The site on this YraN family protein asks a binder to cover exposed hydrophobic side chains while also satisfying the charged residues and open backbone groups among them. The starting design is a 68-residue minibinder that meets it with two helices. All structures and outcomes here are computed, and none comes from an assay.

Target: MRPWLRLCEASLDALAGLRSRRDRSTAGRRRALGEAGERRAYFHLRRLGYVIVARQWQAPNLDGEVDLIAWQGETLCFIEVKSRAARDRYAPERLIDGNKRTALRRMARAYVRGLYNDGDPLPDMRADVVTALRLRREWRVQVQADAFSLRSD

Starting binder: PKEKYIRRVIKAIVKLIKKIKAAKKELKKAKDDGDDDEVEEIEKKLRKYEKNLKQQIEQLLELLMDML

Structure prediction before any mutation:
Amino acid sequence: MRPWLRLCEASLDALAGLRSRRDRSTAGRRRALGEAGERRAYFHLRRLGYVIVARQWQAPNLDGEVDLIAWQGETLCFIEVKSRAARDRYAPERLIDGNKRTALRRMARAYVRGLYNDGDPLPDMRADVVTALRLRREWRVQVQADAFSLRSD
Amino acid sequence: PKEKYIRRVIKAIVKLIKKIKAAKKELKKAKDDGDDDEVEEIEKKLRKYEKNLKQQIEQLLELLMDML
Repeated sequence: MRPWLRLCEASLDALAGLRSRRDRSTAGRRRALGEAGERRAYFHLRRLGYVIVARQWQAPNLDGEVDLIAWQGETLCFIEVKSRAARDRYAPERLIDGNKRTALRRMARAYVRGLYNDGDPLPDMRADVVTALRLRREWRVQVQADAFSLRSD
Repeated sequence: PKEKYIRRVIKAIVKLIKKIKAAKKELKKAKDDGDDDEVEEIEKKLRKYEKNLKQQIEQLLELLMDML
């Protein structure tokens, strides 16, 4: 199974490289960085035992999307991926701002309402952040599990 | 171990298909009523549902491939 995952990741890397060469604008480079970072997060989380059930998920009545949704055991994780290039000298993991937290809470509620009927017990839910740092020849991926509460405070 | 997650994904897909069918009925009614604003709103919702359905089918296939 791991050889198949490595082949899938390598094939997607090659395809992304071809697309990046077609769009070399600043916006194109930023989009390529984000796509590569999400791909790295996807495979990293799978290697950690997360079971990915949705990507770029969109609620019907809300703007925006959730980067990844996954089970870790019996906890439903809503995952934001932050991609950075090595030149970005930010402090260690920055908190997601209040507007982003509110949006993610709304998206999480929309997702579970689409799956569970009234009166069904809801799973434990968690927000995770994955930071994908692009270095010269490698990616470094760090998972901050339970990065913030999905409860309204 | 992974069988429970596959069942959850299939359940999500079935519920999403039901939502798509319901939205398509609403769309037909909105078109018959000539409510252009409602038509546009429902079409936007359908595009999101159909994108989600494609992604969830792809994830189901990935889970099934992991079992092989």

Binder helix 1 lies against target W71, E74 and L115, while helix 2 runs from target P60 along a strand toward target Y42 and R46. Each mutant is built on the current lead, initially the starting binder, and compared with it. Mutations are always in the binder and carry forward only when the mutant takes the lead.

## Mutant 1

K4→L/R8→Q/E62→F replaces three residues that form salt bridges: K4 and R8 with target E74, and E62 with target R46. The set is predicted to be strongly damaging. F62 packs against target W4, Y42 and R46, but this apparently cannot offset the lost charge pairs.

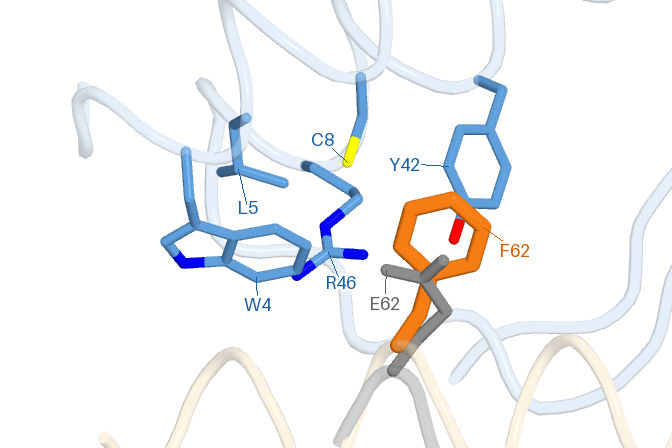
E62→F beside target W4, Y42 and R46, with the old side chain gray, the new one orange and target residues blue. Each close-up shows one of several predicted models, with close polar atoms joined by dashes; a bond that most other predictions lack is treated as absent in the text.

## Mutant 2

N52→W/Q59→Y enlarges two helix 2 amides. N52 touches target W57 and hydrogen-bonds to the target Q58 backbone, while Q59 bonds to target Y42 and I52. The pair is predicted to be tolerated, without gain. The binder shifts and W52 reaches target Y111 and L115, so added hydrophobic contact may balance the lost hydrogen bonds.

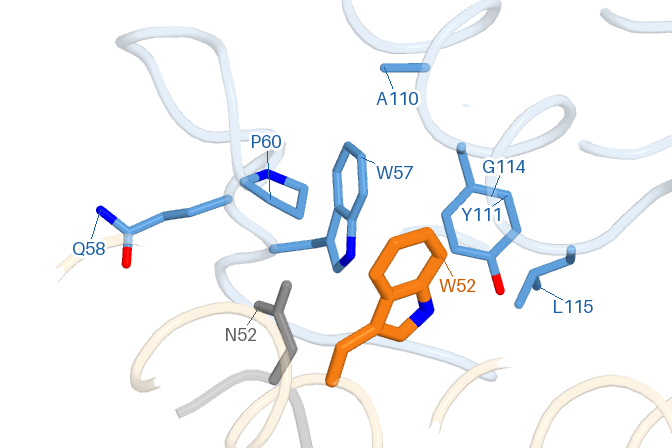
N52→W with target W57, P60, Y111 and L115.

## Mutant 3

K48→I/E62→M replaces a lysine bonded to the backbone around target P60 and the glutamate paired with target R46. The result is computed to be favorable and becomes the current lead. I48 rests on target Q58, A59 and P60, and M62 on target W4, Y42 and R46. Nonpolar cover plausibly suits both patches, though the two contributions cannot be separated.

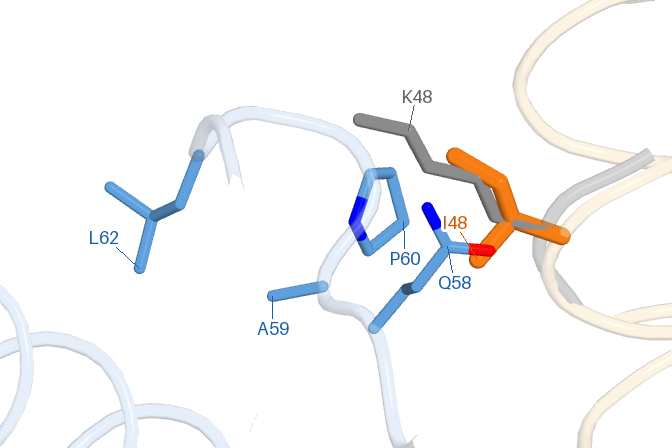
K48→I with target Q58, A59 and P60.

## Mutant 4

In N52→L/E58→K/L68→M, N52 holds target W57 and Q58, E58 grazes target R55, and L68 has no lasting contact. These mutations are computed to be highly unfavorable. L52 touches only target P60 and cannot make the amide's hydrogen bond, a likely cost. K58 may also be repelled by target R55.

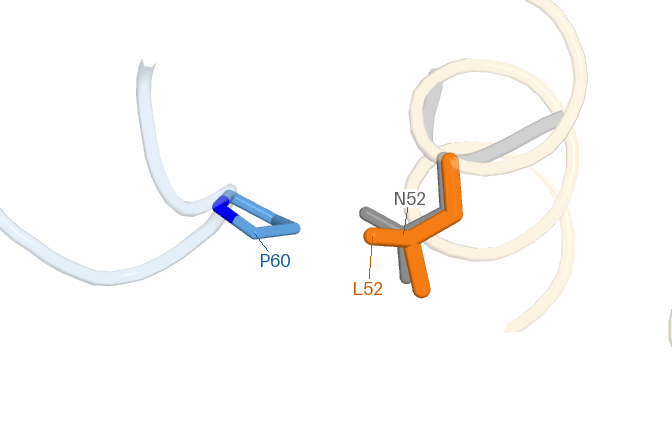
N52→L near target P60, with the old binder laid onto the new pose.

## Mutant 5

R8→L/A12→M/I48→L alters R8 on target W71 and E74, A12 near target L115, and I48 on the target P60 loop. The combination is predicted to be severely damaging. L48 keeps the same partners and M12 gains contact, but L8 cannot pair with target E74. That loss, or crowding by methionine, may be responsible.

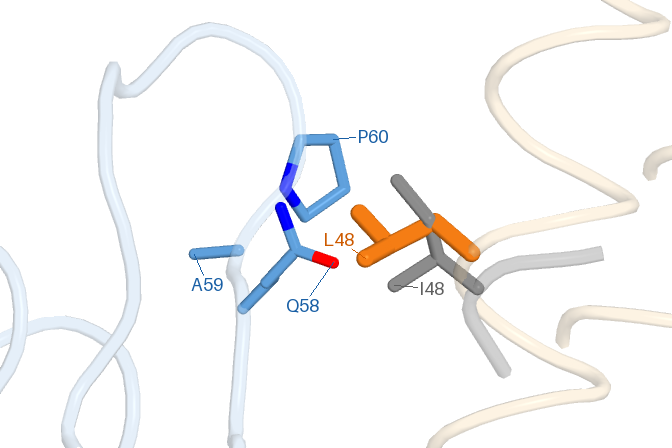
I48→L with target Q58, A59 and P60.

## Mutant 6

Y5→H/N52→V/M62→G changes Y5 on target V51, W71 and G73, N52 on target W57 and Q58, and M62 on the target W4 patch. It is computed to be very unfavorable. H5 preserves tyrosine's contacts, so the likelier costs are the hydrogen bond missing at V52 and the packing that glycine cannot supply.

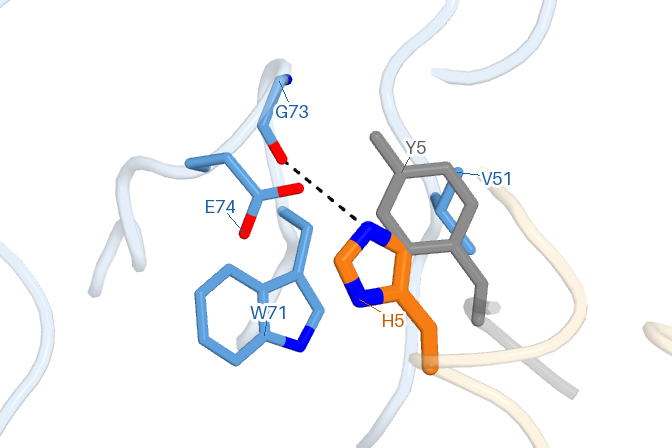
Y5→H with target V51, W71 and G73.

## Mutant 7

Of the residues changed in I6→V/Q59→E/L68→A, only Q59 steadily touches the target, at its Y42, I52 and V53. This mutant is predicted to be advantageous and takes the lead. E59 retains those contacts and adds salt bridges to target R46 and R55, and binder E58 also pairs with that R55. A negative charge between two arginines is the probable benefit, although it is not tested alone.

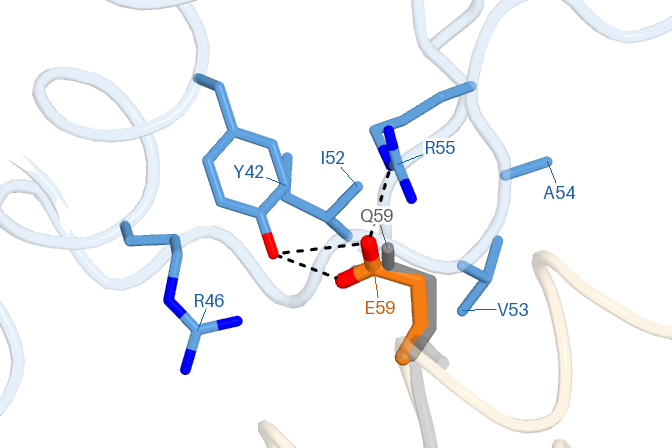
Q59→E with target Y42, R46 and R55.

## Mutant 8

K15→L/K51→N replaces K15, which contacts target L115 and N117, and K51, which engages target Q56, Q58 and E65. The change is computed to be unfavorable. L15 still touches target L115, but N51 disengages and neighboring binder N52 loses its hold on target W57 and Q58. This wider loosening may explain the result.

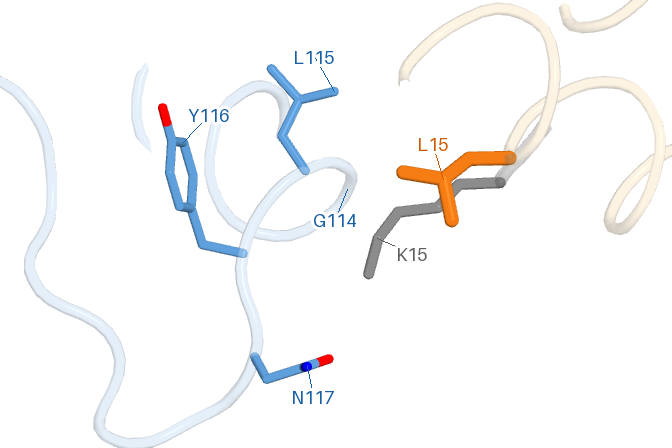
K15→L with target L115 and N117.

## Mutant 9

K15→Q/K45→L changes the lysine beside target L115 and N117 and another lying on target P60. The mutations are predicted to be tolerated, leaving the current lead in place. Q15 stays on target L115 and L45 on target P60, suggesting that neither positive charge is essential.

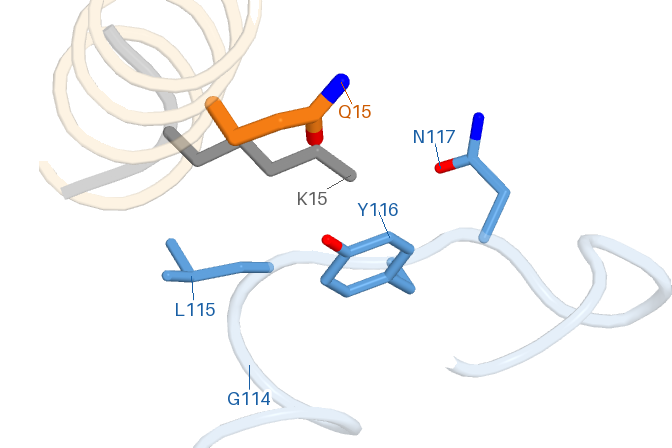
K15→Q with target L115 and N117.

## Mutant 10

Y5→N/K45→A/E59→Q alters Y5 on target V51, W71 and G73, K45 on target P60, and E59 between target R46 and R55. The set is predicted to be damaging. A45 keeps its contact, but N5 reaches only target V51 and Q59 forms neither salt bridge. Losing the charge probably contributes, consistent with mutant 7.

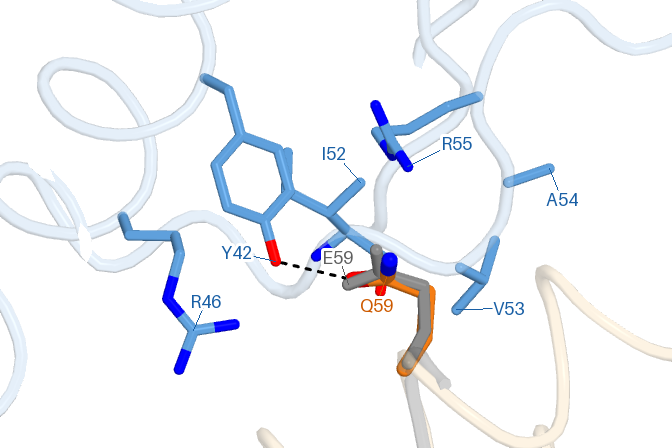
E59→Q with target Y42, R46 and R55.

## Mutant 11

K19→E/E58→D/E59→Q changes a lysine grazing target G114 and both glutamates that pair with target R55. The outcome is computed to be unfavorable. E19 and the shorter D58 find no stable partner, and Q59 keeps its packing without the salt bridges. The target arginines again appear to prefer acids that can reach them.

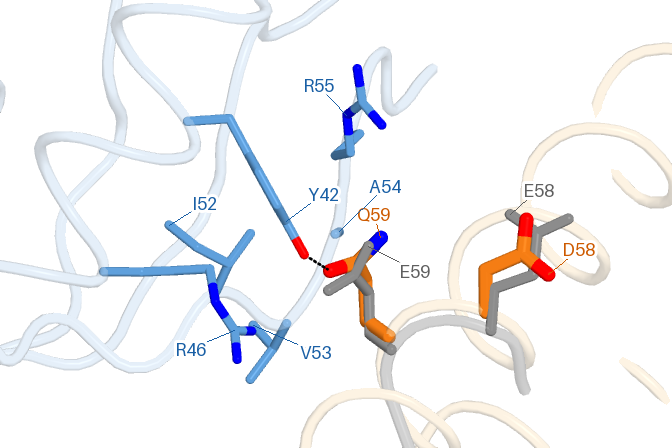
E59→Q and E58→D with target Y42, R46 and R55.

## Mutant 12

In V9→A/A12→P/Q55→S, V9 and A12 lightly touch target V53 and L115 respectively, and Q55 bonds to the target R55 backbone. The trio is predicted to be advantageous and becomes the current lead. P12 packs against target L115, S55 keeps the backbone bond, and binder R8 gains one to target G73. Compact side chains may let the helices seat more closely, but no single mutation can be credited.

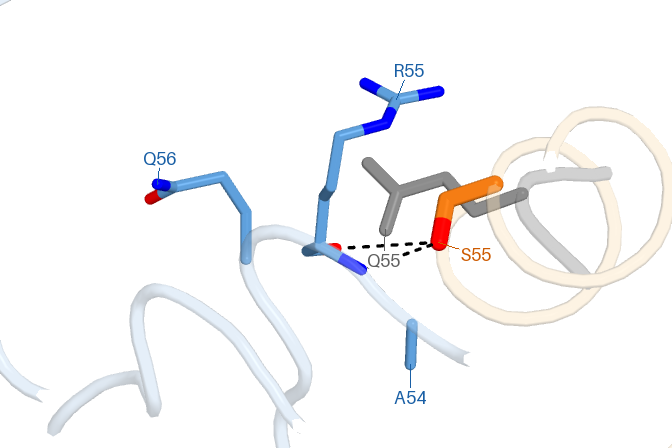
Q55→S with target A54, R55 and Q56.

## Mutant 13

P12→I/I48→H/E59→V alters the residues facing target L115, P60 and the R46 and R55 pair, respectively. It is predicted to be heavily damaging. I12 and H48 keep their partners, but V59 loses both salt bridges and the bond to target Y42, a likely major cost. Helix 1 also loses contacts around target W71 and E74.

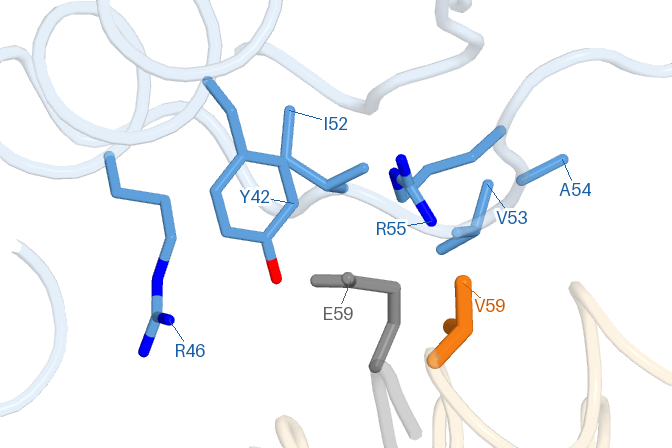
E59→V with target Y42, R46, V53 and R55.

## Mutant 14

Y5→N/P12→I/S55→D changes Y5 on target V51, W71 and G73, P12 on target L115, and S55 on the target R55 backbone. This is computed to be unfavorable. D55 trades the backbone bond for a salt bridge to the same arginine, N5 retains only target V51, and I12 stays on target L115. Poorer nonpolar cover at position 5 or the loss of proline may contribute.

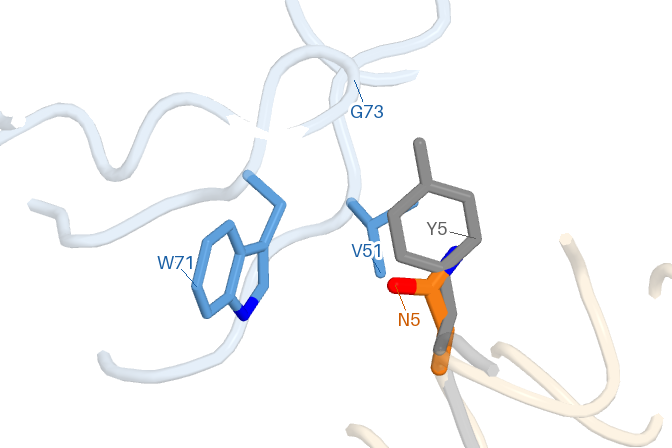
Y5→N with target V51, W71 and G73.

## Mutant 15

Y5→L/K51→Q replaces the same tyrosine and the lysine bonded to target Q56, Q58 and E65. The pair is predicted to be tolerated, though it does not take the lead. L5 touches only target V51, and Q51 merely brushes target Q58. The contacts do not explain why so much can be lost with no clear cost.

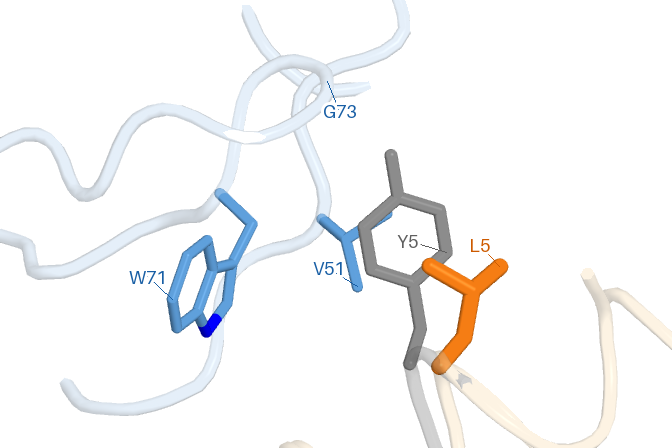
Y5→L with target V51, W71 and G73.

## Mutant 16

R8→M/S55→Q/E59→M alters R8, paired with target E74, S55 on the target R55 backbone, and E59 between the target arginines. The mutations are predicted to be damaging. Both methionines keep packing but make no salt bridges, and Q55 loses the backbone bond. Hydrophobic contact seems an inadequate substitute here.

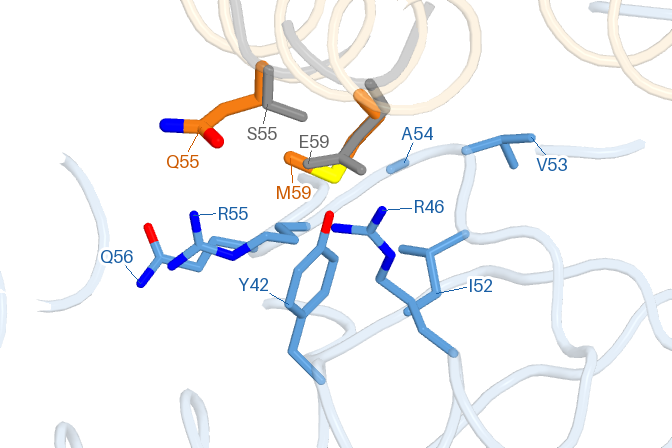
E59→M and S55→Q with target Y42, R46, R55 and Q56.

## Mutant 17

R8→Y/N52→G/L63→F changes R8 on target W71, G73 and E74, N52 on target W57 and Q58, and L63 on target V51. The result is computed to be strongly unfavorable. Y8 keeps only target W71, G52 has no stable contact, and F63 leaves target V51. Each loss could matter, and glycine may also destabilize the helix.

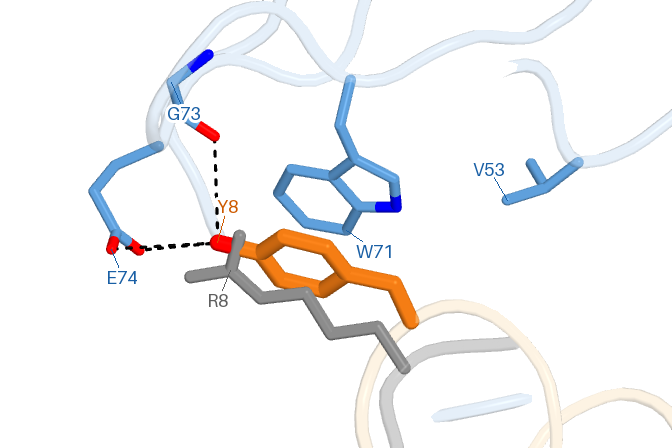
R8→Y with target W71, G73 and E74.

## Mutant 18

Y49→E/N52→T/D66→N alters Y49 on target P60, N52 on target W57 and Q58, and D66, which pairs with target R2 and R46. It is predicted to be damaging. E49 stays in contact, T52 only grazes its partners, and N66 has just a backbone hydrogen bond with target R2. Weaker polar anchoring at positions 52 and 66 is a plausible cause.

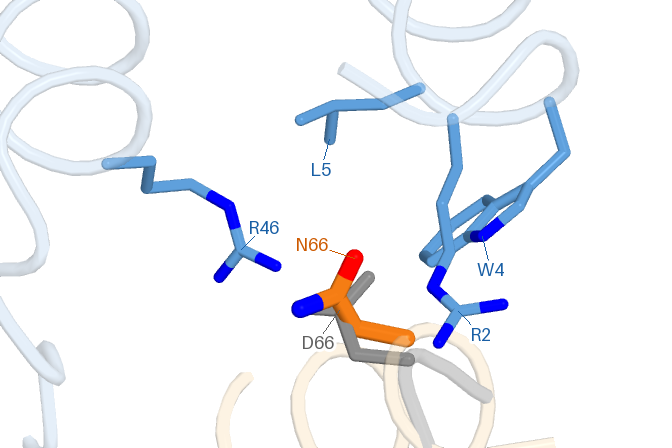
D66→N with target R2, W4 and R46.

## Mutant 19

K11→R/S55→A replaces residues bonded to the backbones of target L115 and R55, respectively. The change is computed to be neutral and is not kept. R11 preserves its bond and adds contact with target Y116, while A55 packs without a hydrogen bond. The serine's bond may be dispensable, or the new contact may offset it.

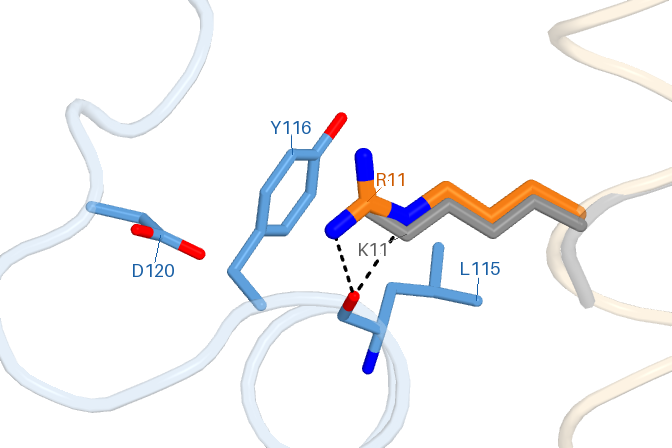
K11→R with target L115, Y116 and D120.

## The resulting design

Mutant 12 is the best overall, carrying I6→V/V9→A/A12→P/K48→I/Q55→S/Q59→E/E62→M/L68→A. Its predicted binding is far better than that of the starting binder, and its interface is modelled with confidence.

Final binder: PKEKYVRRAIKPIVKLIKKIKAAKKELKKAKDDGDDDEVEEIEKKLRIYEKNLKSQIEELLMLLMDMA

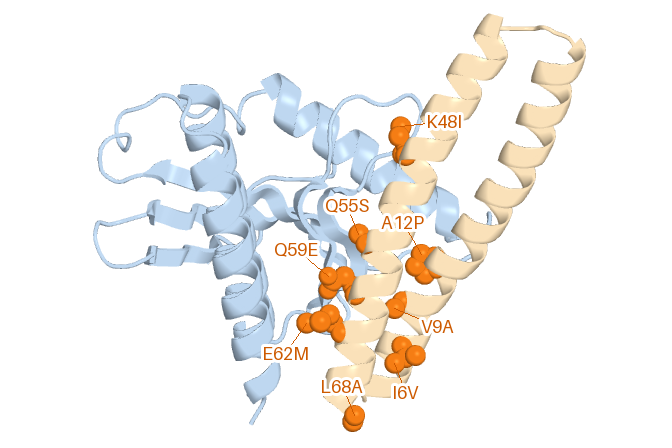
The final complex, with the target pale blue, the binder pale orange and side chains that differ from the start as orange spheres.

## What this target wants

Because mutations come in groups, preferences at single positions remain inferences. The predictions most consistently favor glutamate at binder position 59, between target R46 and R55, with binder E58 and D66 supplying further acids to this basic area. They also favor nonpolar cover on either side, with binder I48 on the target P60 loop and binder M62 on target W4. Binder N52 suits target W57 and the Q58 backbone, and among its replacements only tryptophan appears in a tolerated mutant.

On helix 1, the predictions favor K4 and R8 facing target E74, tyrosine or leucine at position 5 over target V51, and P12 against target L115, the last in combination with binder A9 and S55. Binder positions 11, 15, 45 and 51 accept some substitutions. The changes to avoid are neutralizing E59, removing the charge of R8, and putting glycine, valine, threonine or leucine at position 52, since every mutant that does so is predicted to bind less well.